# Editing a minibinder against YukD

The target is YukD from Streptococcus: MEEEYLNATIRYKDKEIDIRFSKLLSLQKVKMLICLNNLDKALSIIPSNWHLEIQGKLLRIEQHRALKEYPLGDGDVLEVIINE

The starting design is a 93-residue minibinder: DNFKMKTMHFKTKKEAEKAAKEVVKELKKEYKALKSDQRSIFHVYKIENGLYVVIIILIVKDGKGWMVYVSQRIFTKKEFKEYKKLNPLKFIN

All structures and binding changes here come from computational prediction, not from laboratory measurement.

## The third strand and its neighbor

The first candidate is L58G+V60R. On the binder's third strand, L58 rests against target I17 and L39, and V60 also meets I17. Predicted binding is much weaker than for the starting design, our baseline, and the model cannot place the binder reliably. Removing a leucine and putting a charge beside the same hydrophobic patch could each be costly, so neither can be singled out.

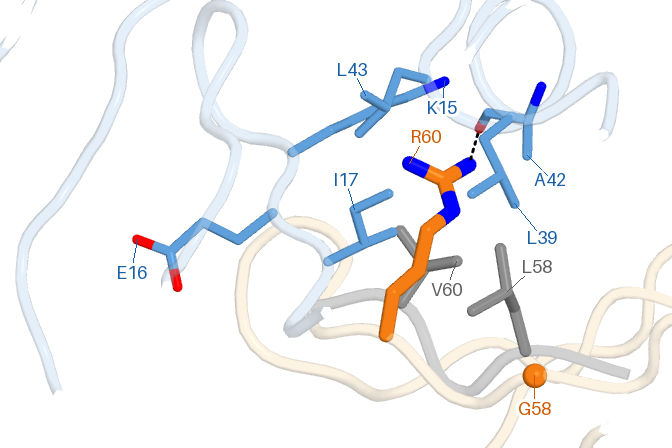
L58G+V60R near target I17, L39, A42 and L43, with old side chains in gray, new ones in orange and target residues in blue. In every panel, a dashed line is a polar contact in that particular model; the text goes by what most predictions agree on, which may be fewer bonds.

R73Y replaces a fourth-strand arginine that only grazes target N38. Predicted affinity is essentially unchanged, and the baseline stays. The tyrosine finds no lasting partner, suggesting that this position contributes little in the starting pose.

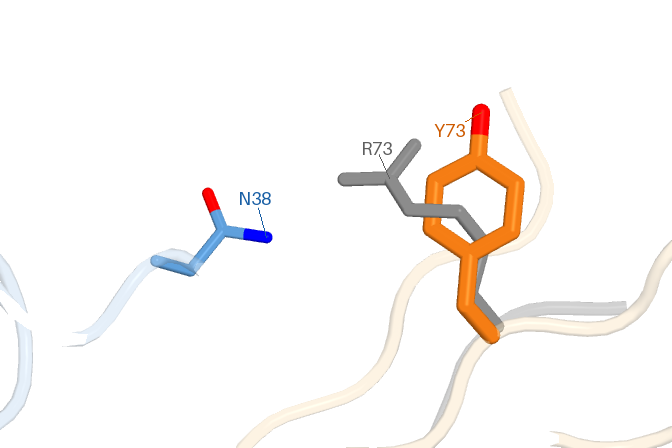
R73Y beside target N38.

D62Y edits the end of the third strand, where the aspartate forms a salt bridge with target K15 but also lies near the negative target D14. Computed binding goes down. Tyrosine still touches K15, but the salt bridge is gone, as is binder P88's contact with target L33. The attraction to K15 probably outweighs any repulsion from D14.

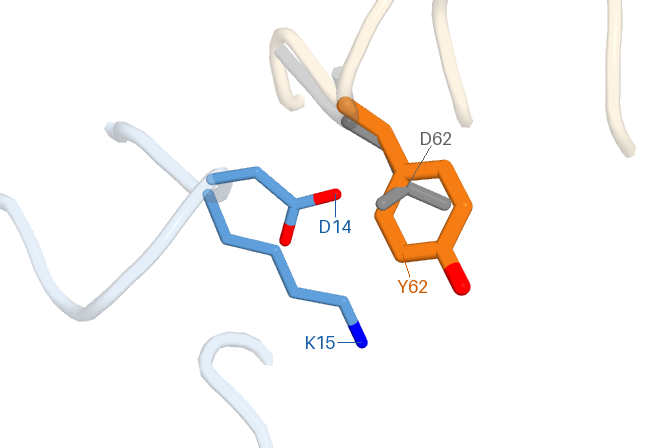
D62Y with target D14 and K15.

Next door is K61H. The lysine lies against target E16, and their backbones are hydrogen bonded. This candidate is a far poorer predicted binder. Histidine keeps the backbone bond but loses the packing, and binder D62 slips off target K15. A long, flexible side chain may fit this strand pairing better than a ring.

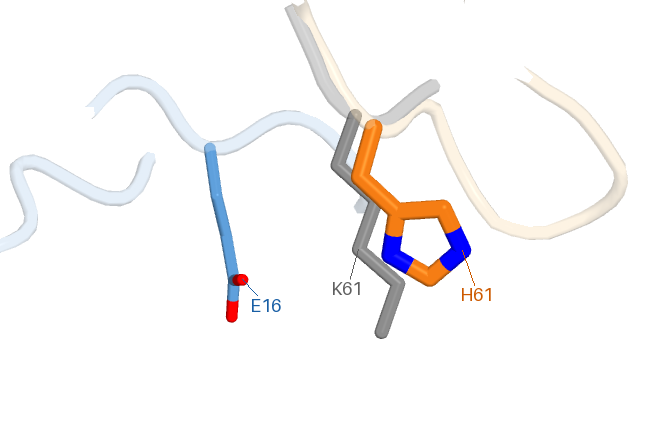
K61H opposite target E16.

K61E+R73V reverses the charge facing target E16 and shortens the arginine that grazes target N38. It underperforms in silico by a wide margin. E61 loses the backbone bond and only skims target D14, K15 and E16, while V73 still brushes N38. Binder K90 also loses its salt bridge to target E3. Repulsion from the acidic D14 and E16 is a plausible cause, though the valine's share is unknown.

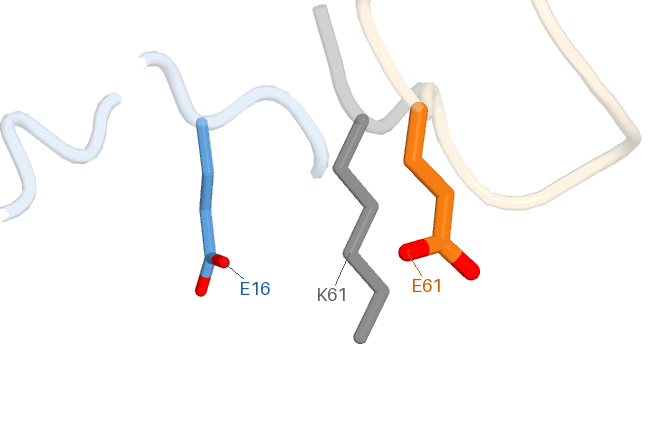
K61E opposite target E16.

K61I+N87R changes the same partner of target E16, along with a binder loop asparagine that touches target L36 and hydrogen bonds to target N37. Predicted affinity is lower. Isoleucine preserves both the backbone bond and the packing with E16. R87 abandons the target helix for a salt bridge with target E3, which binder K90 loses, while binder L86 picks up L36. The missing N37 bond or the missing charge at position 61 could be responsible.

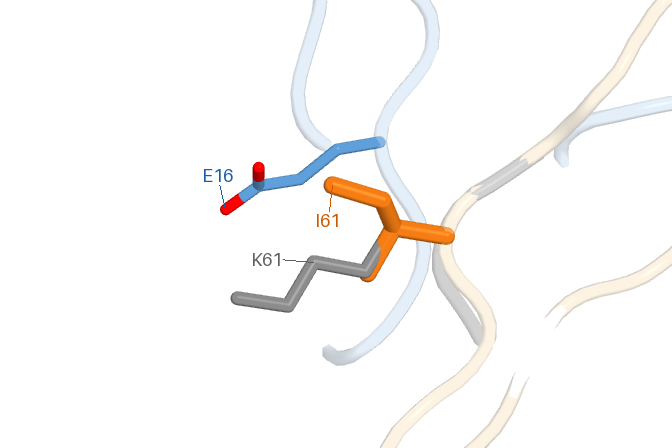
K61I opposite target E16.

## The loop before the second strand, and the surrounding contacts

S40N lengthens a binder loop serine that has no consistent contact with the target. Predicted binding is stronger, and this candidate becomes the baseline. N40 lies against target I17 and hydrogen bonds to the backbone of target D18. The rest of the loop engages too: binder D37 forms a salt bridge with target R20, and binder Q38 touches R20 and bonds to its backbone.

The longer amide side chain seems to anchor the loop along the target strand. That apparently outweighs the contacts that binder F3, M5 and F42 lose with target N38, K41 and N37, respectively.

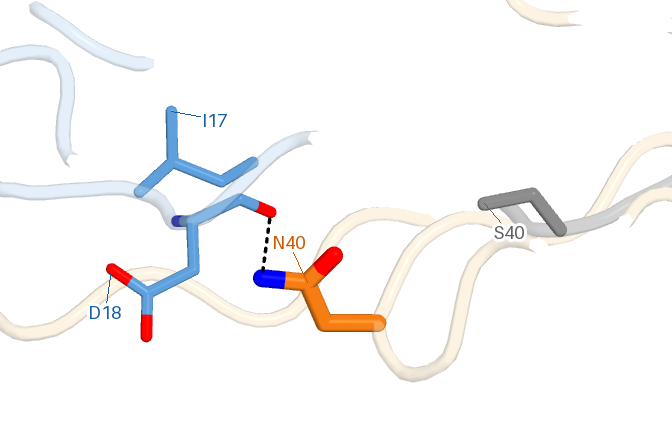
S40N with target I17 and D18, with the old binder laid onto the new pose.

With N40 in place, Q38K+D62N alters the glutamine holding target R20 and the aspartate paired with target K15. Computed binding goes down sharply. K38 finds no partner, and the binder's D37–R20 salt bridge and N40–I17 contact with the target disappear. N62 offers K15 a hydrogen bond in place of a salt bridge. Lysine may be unwelcome near the positive R20, but both ends of the target strand are affected at once.

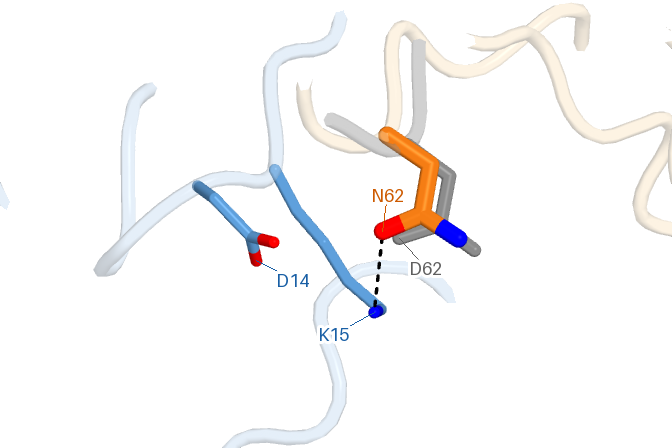
D62N with target D14 and K15.

In I41M+R73N, the second-strand isoleucine starts out against target L39. The arginine, in this baseline, hydrogen bonds to target N38 and sits near the positive target K41. The pair underperforms in silico. Methionine makes no lasting contact, N73 only brushes N38, and the binder loop lets go of target R20. Isoleucine's branched shape and arginine's reach may both matter here.

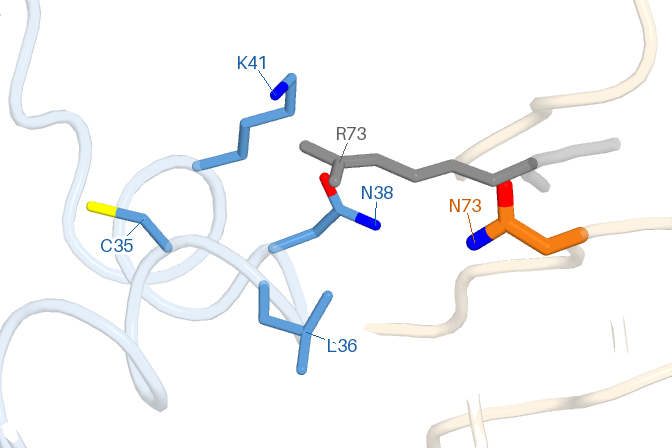
R73N near target C35, L36, N38 and K41.

F3M+I56V trims two hydrophobic residues: F3, near the binder's N terminus and now against target K41, and third-strand I56, against target N37. Predicted affinity is lower. M3 reaches both N38 and K41 on the target, but V56 only skims N37 and L39, and binder N40 loses its hold on target I17 and D18. Slightly less bulk against the target helix may let the binder settle differently.

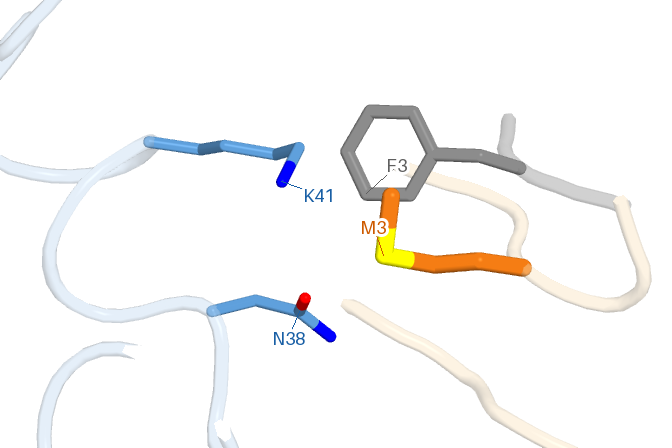
F3M with target N38 and K41.

I56N+D62I makes the isoleucine against target N37 polar and the aspartate paired with target K15 hydrophobic. Predicted binding is far weaker. N56 gains a hydrogen bond to N37's backbone, and I62 still touches K15. That new bond evidently does not make up for the combined loss of hydrophobic packing and a salt bridge.

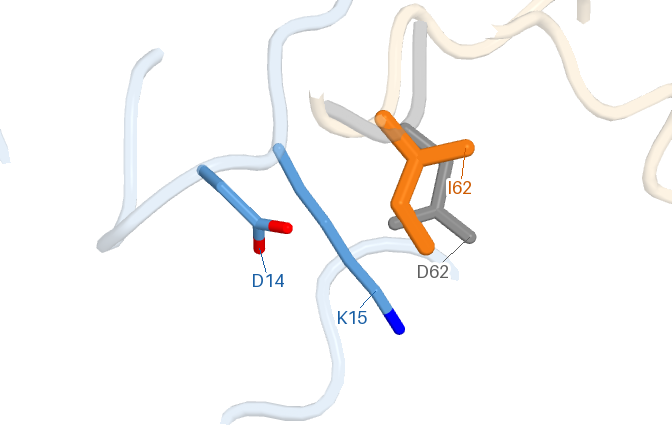
D62I with target D14 and K15.

H43S+K61Y replaces a second-strand histidine that hydrogen bonds to target N37, plus the lysine lying against target E16. The result is a much poorer predicted binder. The pose moves, serine makes no regular contact, and the binder loop releases target R20. Like histidine earlier, Y61 keeps the backbone bond without the packing. This fits a poor tolerance for rings there, although the lost N37 bond may also count.

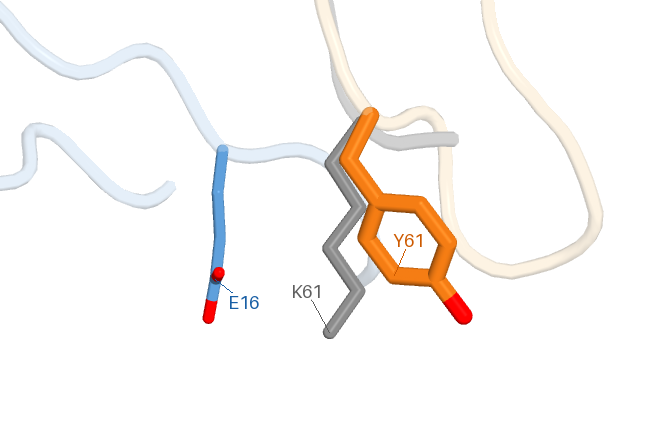
K61Y opposite target E16.

Q38D+L89S changes the glutamine bound to target R20 and a leucine in the binder's C-terminal loop that touches target N37. Computed binding goes down. Neither new residue keeps a contact, and the binder shifts, losing D37's salt bridge to R20 and N40's contact with target I17. An acid might seem to suit R20, but glutamine was bonding to its backbone. The failure of both lysine and aspartate to make contact hints that a neutral amide fits best, though neither is tested alone.

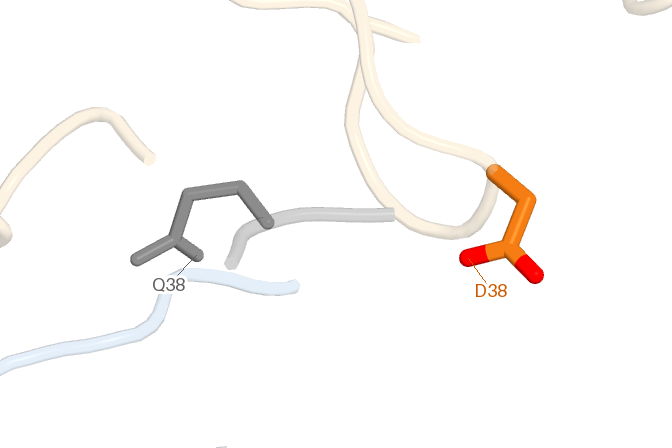
Q38D, with the old binder laid onto the new pose and no target residue close enough to draw.

## The edges of the hydrophobic patch

V60I+P88V enlarges a valine that now only skims target K15, E16, I17, A42 and L43, and replaces a loop proline resting on target L25 and L33. This candidate underperforms in silico. I60 makes firmer contact with I17 and A42, but V88 keeps only L33, and binder D37 and Q38 leave target R20. The extra bulk or the loss of proline's rigidity may disturb how the binder sits.

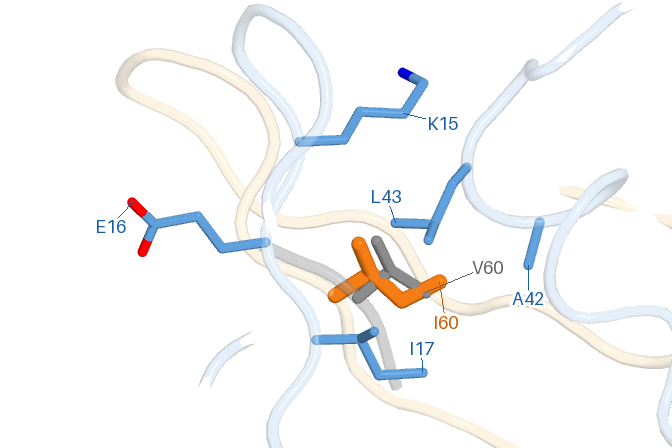
V60I among target K15, E16, I17, A42 and L43.

F3A, on its own, removes the ring lying against target K41. Predicted affinity is lower. Alanine only brushes target N38, and binder M5 takes over the K41 contact. Farther away, binder D37 and N40 lose their links to the target strand, so the phenylalanine may help hold the orientation that the loop needs.

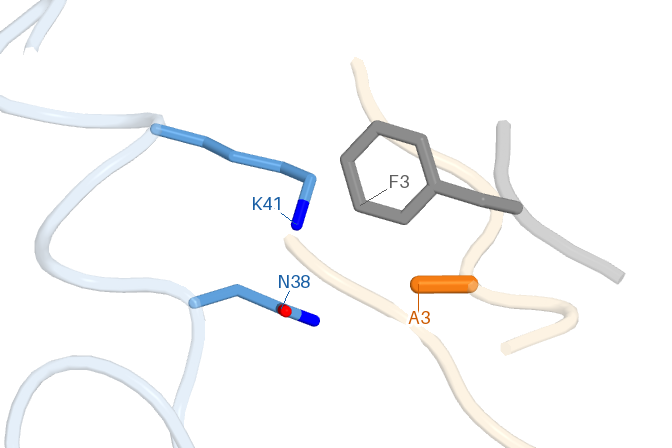
F3A near target N38 and K41.

V60A shrinks the valine lightly touching target I17 and its surroundings. Predicted binding is weaker. Alanine just grazes target E16 and I17, and binder D37 and N40 again lose their target contacts. Even a loosely packed valine may be a useful spacer, or may help support the binder's own sheet.

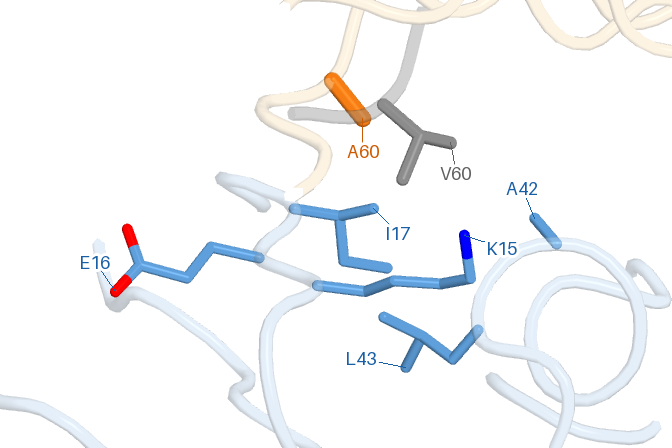
V60A among target K15, E16, I17, A42 and L43.

## The N terminus and the loop facing target D18

D1S+R39P changes the binder's first residue and the arginine between Q38 and N40, neither of which has a consistent target contact. The candidate outperforms the baseline in silico by a large margin and replaces it. S1 stays free of the target, and P39 only grazes target D18.

The new contacts appear at the target helix: binder I56 reaches N38, while binder R73 and Y83 hydrogen bond to the backbones of C35 and L36, respectively. Proline restricts the backbone and may hold the loop in its bound shape, and losing arginine removes a positive charge from the loop facing target R20. Still, the edited residues' own contacts do not explain the gain, and the two edits are not tested separately.

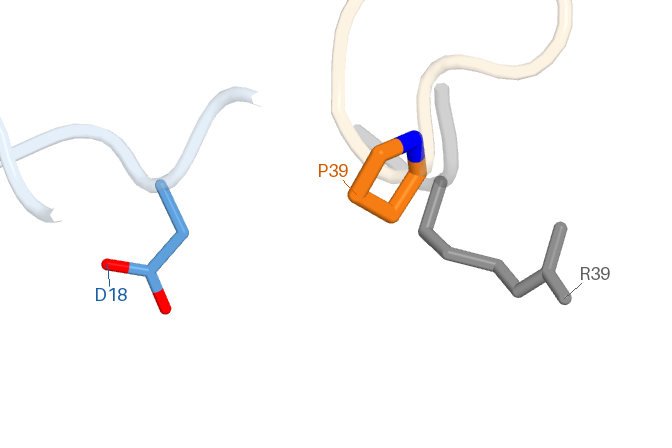
R39P beside target D18.

## What this target wants from a binder

The best design carries D1S+R39P+S40N. Its interface is modelled with confidence, and its predicted binding is much stronger than that of the starting design: SNFKMKTMHFKTKKEAEKAAKEVVKELKKEYKALKSDQPNIFHVYKIENGLYVVIIILIVKDGKGWMVYVSQRIFTKKEFKEYKKLNPLKFIN

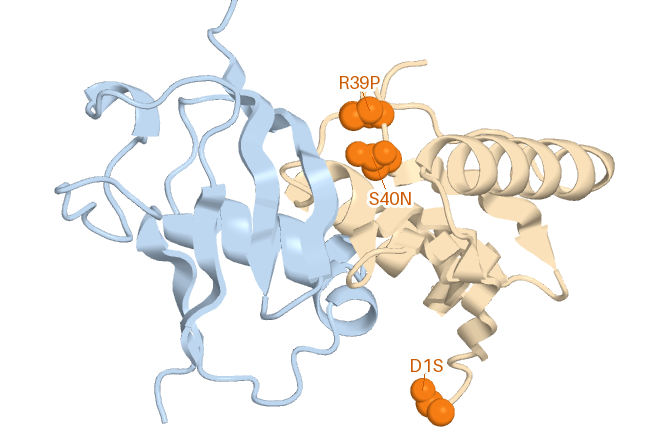
The whole final complex, with the target in pale blue, the binder in pale orange and side chains that differ from the start as orange spheres.

The predictions favor a binder that holds both ends of the target stretch from D14 to R20. At one end, binder K61 and G63 pair backbone to backbone with target E16 and D14, and an acid at 62 meets target K15. At the other, the binder loop wants an acid at 37 for target R20, amides at 38 and 40 for the target backbone, and probably proline between them.

In the middle, the models favor aliphatic binder residues: I41 and L58 covering target I17, I19 and L39 between them, I56 against target N37 and N38, and a valine at 60. The target helix takes hydrogen bonds from binder H43, S71, R73, Y83 and N87. Binder F3 and Y69 lie against target K41, and binder P88 and L89 cover target L33, though many of these positions are never tested alone.

The predictions argue against rings or an acid at binder position 61, losing the charge at 62, and stripping down the side chains at 3 or 60. They also disfavor edits that pull the loop off the target strand, even when new contacts appear elsewhere.